# Substitutions in a minibinder against EPAC-1

The target was Rap guanine nucleotide exchange factor 1 (epac-1) from Caenorhabditis elegans.

Target sequence: CGYSVMAGKAEKILEYVLETRIDALGDDISELDVFVEDFILTHDAFMPDNTVCNFLKSYYFRTPYRATRDSITDSCTEEVRCKRRVVQFVYVWCSLLRVNFFLNPVTNSFVEELFCHVIDDRKRLGGMEDILTRIGSIR

Starting binder sequence: DPEERIKLWEEALRLDPEDPNALWYLARAYMGKGQHDRALDVLEKALSIDPDDPYVWWFMGHVYRKMGRLEKAAEHFERAVELAPDDELYLKFLAMVYEELGRKEEAEKLYRRARELK

The predicted pose of the binder on its target:
């Protein structure tokens, strides 16, 4: 097994970024967050691009199950929230790296894959229109 | 592996000493390892090749900010804004560092300019 303790910590950091820092930006994606900026500019030292993309894909497809008041509506809302977090992170990632993001075949192909997933998910999930607009603007 | 990635980009620079991709990725790798002086050396080489690239000035500003050299960060962000005055992102990074320097009125003017570009 090639999984390292450092890789586990990196995934926890990225999860924190998605659930706390990216969520804090809300709909105002144009705001800056120094923690997110630092992660994006330095993550290659401890979390290669393909590992970041693999984690983002895994996170995008989470179907959080919550024993809450309204299981179906709450579950769909949380599922869409996970997808929004990923697309919003990728938007910031692209915005900071500019042309270098698209010249990297790993990150460039991930955006195309993610776009296709958003299109497919729109067929069964409400609330995906802002996410589709955002991922489309990255292309 | 970060050491293997550095060796890869160093070899690419050996083959083409002015390869902007190699310079960019090497600077990023050094920054990720906390080797800020080495990152700056590589970015200064990139500037010697293309001194009018606002993205390189912007990235050097980030390296200086990570070093705690806020005045230097501002100088480099200022150059990026000078070269690309209608770039919302460069305006916001300069405003952010002005706030860190206590120059709140100057920061507010830049944030306003950035909002007006939408």
């Amino acid at each position: 097994c090639g999984y390292s303790v450092m890789a586990g910590k990196a995934e926890k950091i990225l999860e924190y970024v998605l659930e706390t820092r990216i969520d804090a930006l809300g709909d105002d994606i144009s705001e800056l967050d120094v923690f997110v900026e630092d992660f994006i500019l330095t993550h290659d030292a401890f979390m290669p691009d393909n590992t970041v993309c693999n984690f983002l894909k895994s996170y995008y497809f989470r179907t959080p199950y919550r024993a809450t008041r309204d299981s179906i509506t709450d579950s769909c809302t949380e599922e869409v929230r996970c997808k929004r977090r990923v697309v919003q992170f990728v938007y910031v990632w692209c915005s900071l790296l500019r042309v270098n993001f698209f010249l990297n075949p790993v990150t460039n192909s991930f955006v195309e894959e993610l776009f296709c997933h958003v299109i497919d998910d729109r067929k069964r999930l409400g609330g995906m229109e802002d996410i589709l607009t955002r991922i489309g603007s990255i292309r | 592996d970060p050491e293997e990635r550095i060796k890869l980009w160093e070899e690419a620079l050996r083959l083409d000493p002015e390869d902007p991709n190699a310079l960019w990725y090497l600077a990023r790798a050094y920054m990720g390892k906390g080797q800020h002086d080495r990152a700056l050396d590589v970015l200064e080489k990139a500037l010697s090749i293309d001194p009018d690239d606002p993205y390189v000035w912007w990235f050097m500003g980030h390296v200086y900010r990570k070093m705690g050299r806020l005045e230097k960060a501002a100088e480099h962000f200022e150059r990026a804004v000078e070269l690309a005055p209608d770039d919302e992102l460069y305006l916001k990074f300069l405003a952010m560092v002005y706030e860190e320097l206590g120059r709140k009125e100057e920061a507010e003017k830049l944030y306003r300019r950035a909002r007006e570009l939408k």

All structures and effects on binding described here were predicted by computation, and none was measured.

## Helices 4 and 6 facing target L32, E37 and D38

Step 1, M96Q in binder helix 6, left the modelled interaction about as strong as before. Methionine had rested against target L32, and glutamine kept that contact while adding a hydrogen bond to the L32 backbone. Elsewhere, binder Y25 and R28 lost hydrogen bonds to target N100 and H43, which may have offset the gain. The starting design remained the parent sequence.

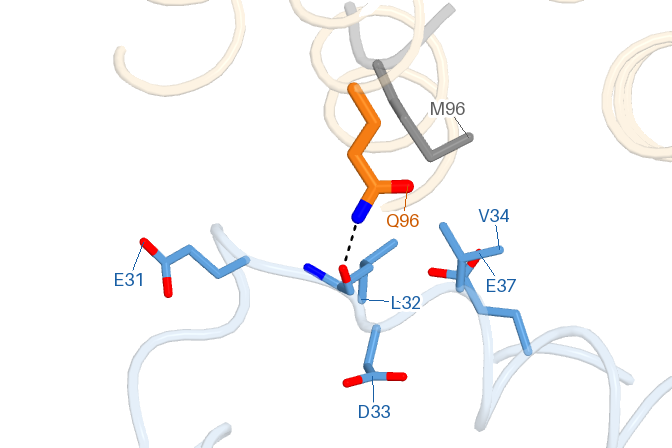
M96Q near target L32, V34 and E37, with the old side chain in gray, the new one in orange and target residues in blue. Each close-up shows one of several predicted models, with close polar atoms joined by dashes; the text goes by what most predictions agree on, which may be fewer bonds.

In step 2, R65N in helix 4 probably weakened the modelled interaction. Arginine had formed salt bridges with target E37 and D38, whereas the asparagine could not be placed reliably. A short, neutral side chain seemed a poorer match for these acidic residues, and the substitution was not kept.

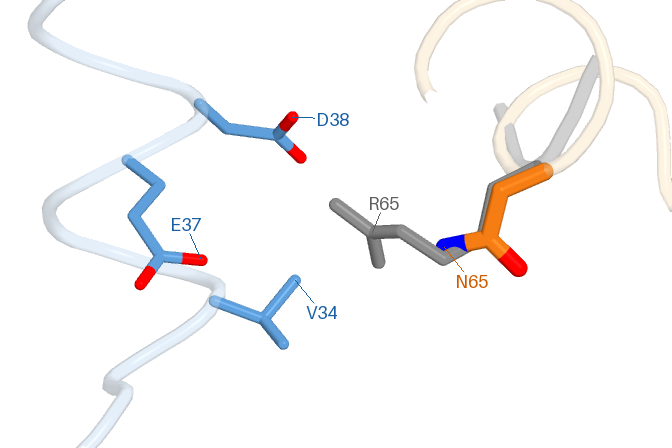
R65N beside target V34, E37 and D38.

Step 3 tried M96K, and the modelled interaction hardly changed. Lysine only grazed target L32, where methionine had packed. Although it brought a positive charge near target E37, it formed no salt bridge. The parent sequence stayed the same.

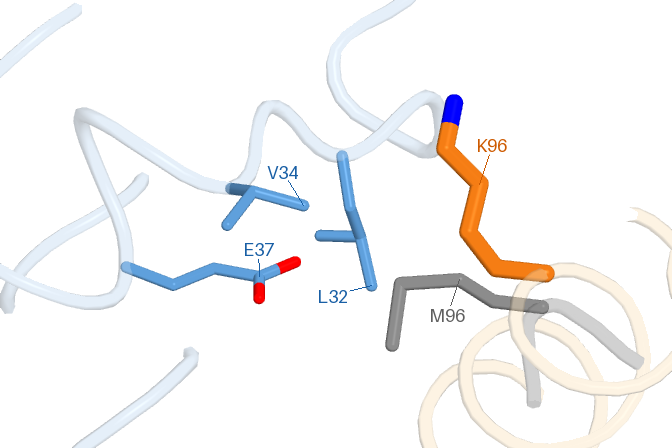
M96K with target L32, V34 and E37.

With M96R in step 4, the modelled interaction became far stronger. Arginine preserved the packing against target L32 and added a salt bridge to target E37, while binder H62 lost its contacts with that glutamate. Since lysine had made little difference, charge alone seemed insufficient. Arginine's longer reach and broad guanidinium group probably let it engage the leucine and the acid together. M96R entered the parent sequence.

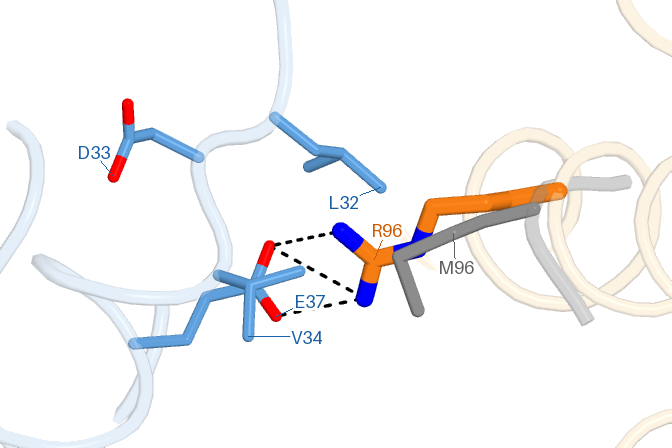
M96R among target L32, D33, V34 and E37.

Step 5, F93K in helix 6, made the modelled interaction far weaker. The phenylalanine ring had lain against target L32, E37 and L96, and lysine replaced all of this with a salt bridge to E37. The binder also shifted on the target, separating its R5 from target D44 and its W24 from target L97. An ion pair apparently could not make up for the loss of a ring between the leucines, and F93 was retained.

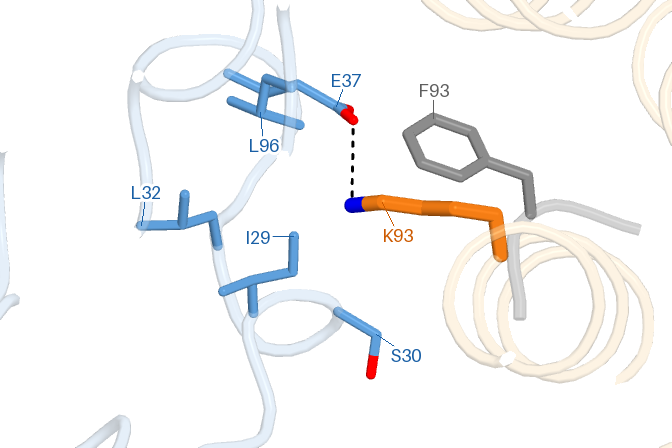
F93K with target L32, E37 and L96.

The modelled interaction weakened with R65L in step 6. In this parent sequence, where binder R96 paired with target E37, R65 only brushed target V34, and leucine found no stable contact at all. Those local contacts did not explain the result well. Both replacements tried at position 65 removed a positive charge near an acidic surface, so longer-range attraction may have mattered. R65 stayed.

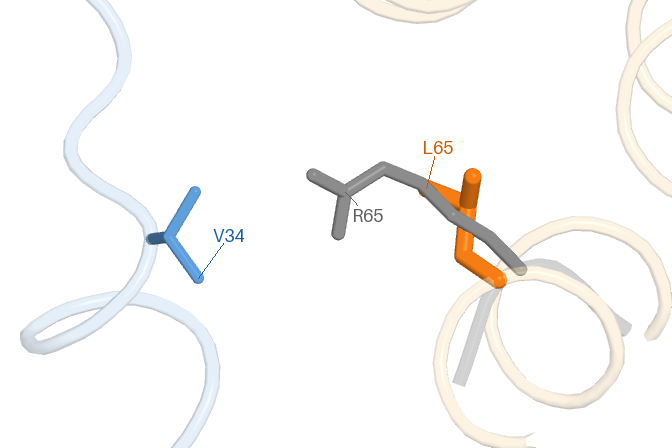
R65L next to target V34.

## Around target L41, T42 and E37

Step 7 introduced M31L in helix 2, and the modelled interaction grew slightly stronger. Methionine had made only glancing contact with target T42, while leucine settled against it. The branched, less flexible side chain may have fitted the threonine better. Binder E88 also gained a hydrogen bond to target S30. M31L was carried forward alongside M96R.

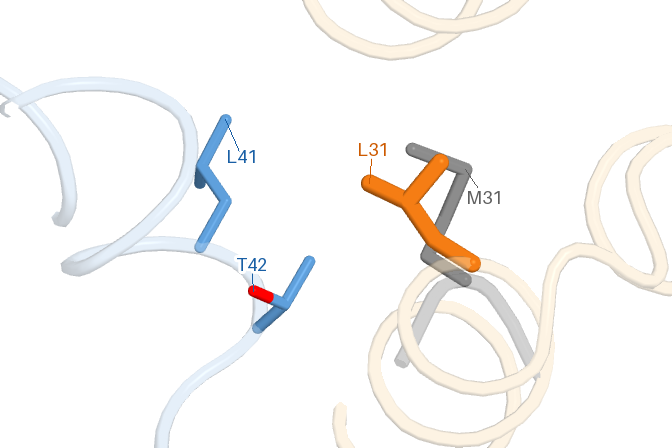
M31L beside target L41 and T42.

H62F in helix 4, step 8, had no clear effect on the modelled interaction. Phenylalanine kept histidine's packing against target L41 and extended it to E37, while the hydrogen bond from binder E88 to target S30 disappeared. The nonpolar ring offered no hydrogen bond to the nearby acids, which may be why the extra contact brought little. The parent sequence was unchanged.

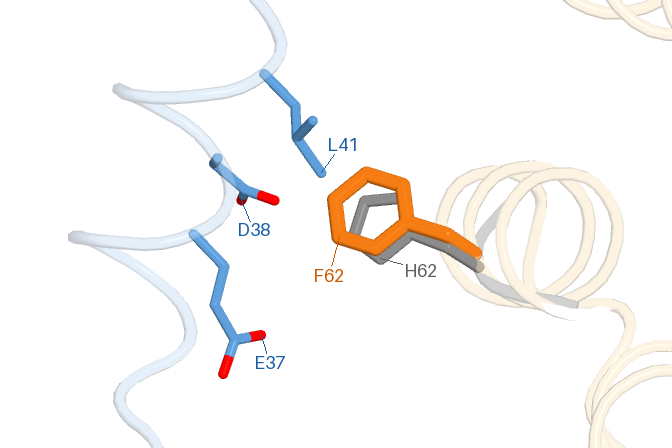
H62F facing target E37, D38 and L41.

After R96Y in step 9, the modelled interaction was far weaker. Tyrosine lay against target L32 and V34 but could not reproduce arginine's salt bridge to E37. Binder Y55 and K66 also lost packing against target L97 and D38, respectively. Aromatic bulk appeared to be a poor substitute for a well-placed charge here, and the substitution was dropped.

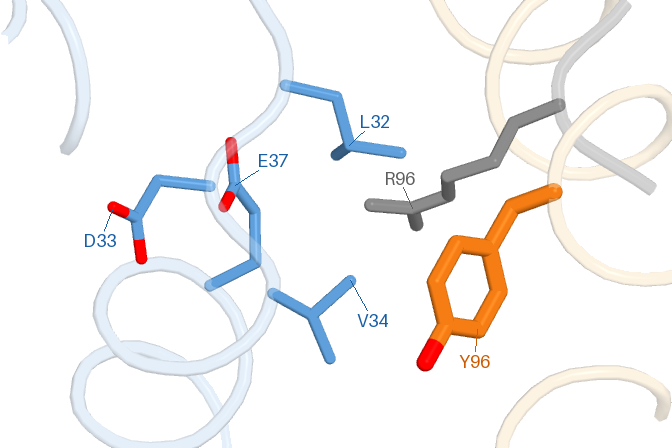
R96Y near target L32, V34 and E37.

## Helices 2 and 4 facing target N100 and L41

Step 10, W24T in helix 2, weakened the modelled interaction. Tryptophan had covered target L97 and N100, whereas the much smaller threonine only hydrogen-bonded to N100. Binder N21 and Y25 picked up contacts nearby, but Y55 and F59 lost packing against target L97 and L41. The broad nonpolar face of the indole was probably worth more than the new contacts, and W24 remained.

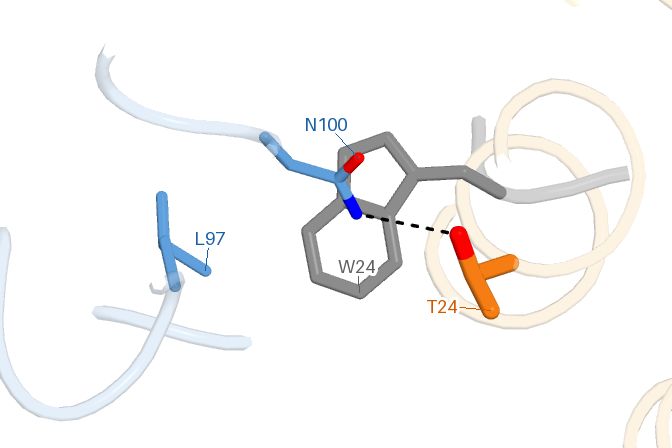
W24T with target L97 and N100.

In step 11, H62Y strengthened the modelled interaction. Tyrosine packed against target L41 as histidine had, and added a hydrogen bond to target D38. Farther away, binder Y25 and Y55 gained hydrogen bonds to the backbone of target N100 and L97, and Y55 came to rest on target L96. Phenylalanine had changed little in the same parent sequence, which pointed to the tyrosine hydroxyl as the useful feature. H62Y joined M31L and M96R.

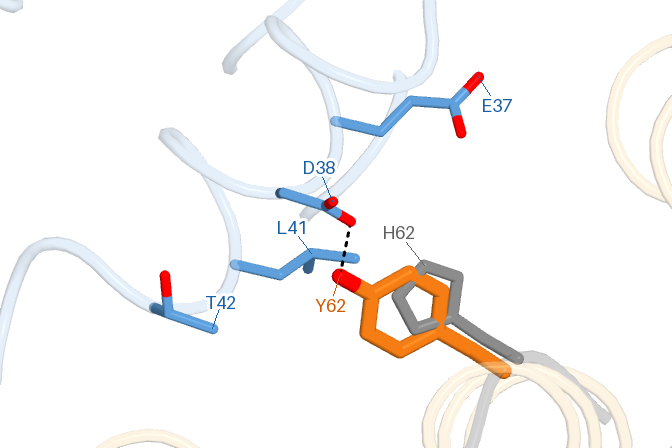
H62Y among target E37, D38, L41 and T42.

## Helix 6 and its preceding loop facing target R98 and L32

Step 12 placed D87Y in the loop before helix 6 and gave a far weaker modelled interaction. Aspartate had formed a salt bridge with target R98. Tyrosine packed against R98 and hydrogen-bonded both to it and to the backbone of target S95, but carried no charge. The contacts that binder Y25 and Y55 had just gained were also lost. Charge pairing seemed to matter more here than added contact, so D87 was kept.

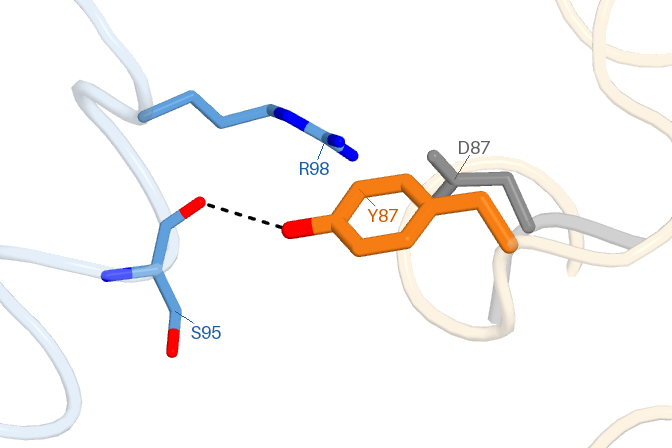
D87Y beside target S95 and R98.

The modelled interaction got weaker with R96N in step 13. Arginine had spanned target L32 and V34 while pairing with E37, but the short asparagine scarcely reached L32. Binder R65 took over the salt bridge to E37. This may have cushioned the loss relative to R96Y, although the two were made in different parent sequences. R96 was retained.

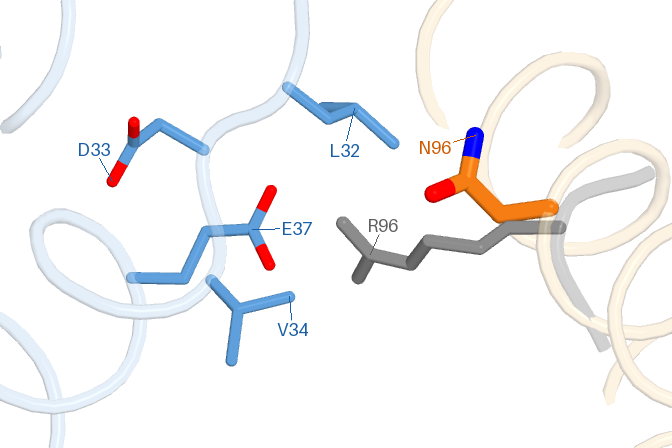
R96N facing target L32, V34 and E37.

Step 14, L89H in helix 6, left the modelled interaction weaker. Leucine had fitted against target L96 and R98, while histidine merely skimmed these residues, L32 and S95. Binder Y55 and F59 also lost packing against target L96 and L41. A flat, more polar ring probably suited this spot less well than an aliphatic side chain, and the substitution was not adopted.

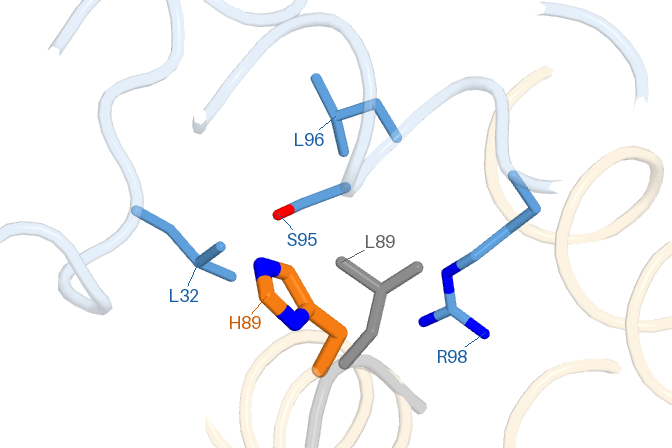
L89H surrounded by target L32, S95, L96 and R98.

## The whole interface

The best design carried M31L, H62Y and M96R. Its modelled interaction was far stronger than that of the starting design, and its interface was predicted with confidence.

Final binder sequence: DPEERIKLWEEALRLDPEDPNALWYLARAYLGKGQHDRALDVLEKALSIDPDDPYVWWFMGYVYRKMGRLEKAAEHFERAVELAPDDELYLKFLARVYEELGRKEEAEKLYRRARELK

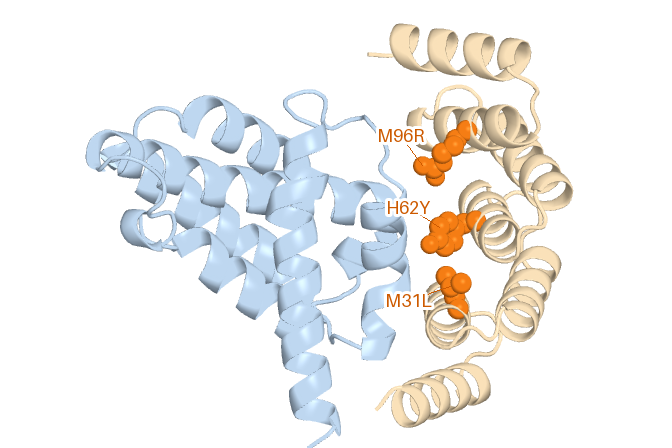
The final complex, with the target in pale blue, the binder in pale orange and the side chains from M31L, H62Y and M96R as orange spheres.

The predictions favored nonpolar side chains over the target's leucines. These included binder F93 between target L32 and L96, binder L89 against target L96, and binder W24 across target L97 and N100. Leucine at binder position 31 gave a small advantage beside target T42. Binder Y55, W58 and F59 added to the packing, and R28, K66 and K92 made polar contacts, but none of these was varied.

Around that packing, the predictions favored side chains able to reach the target's charged groups. Binder position 96 did best with arginine, which paired with target E37 while lying on L32. Position 62 did best with tyrosine, which hydrogen-bonded to target D38 while lying on L41. Aspartate was preferred at position 87, opposite target R98, as was arginine at position 65, near the acidic patch.

The changes to avoid, according to the predictions, were putting a polar or charged residue in place of the nonpolar packing at binder positions 24, 89 and 93, and removing the charge at positions 65, 87 and 96. A new polar contact helped most when the side chain making it also kept the packing already there.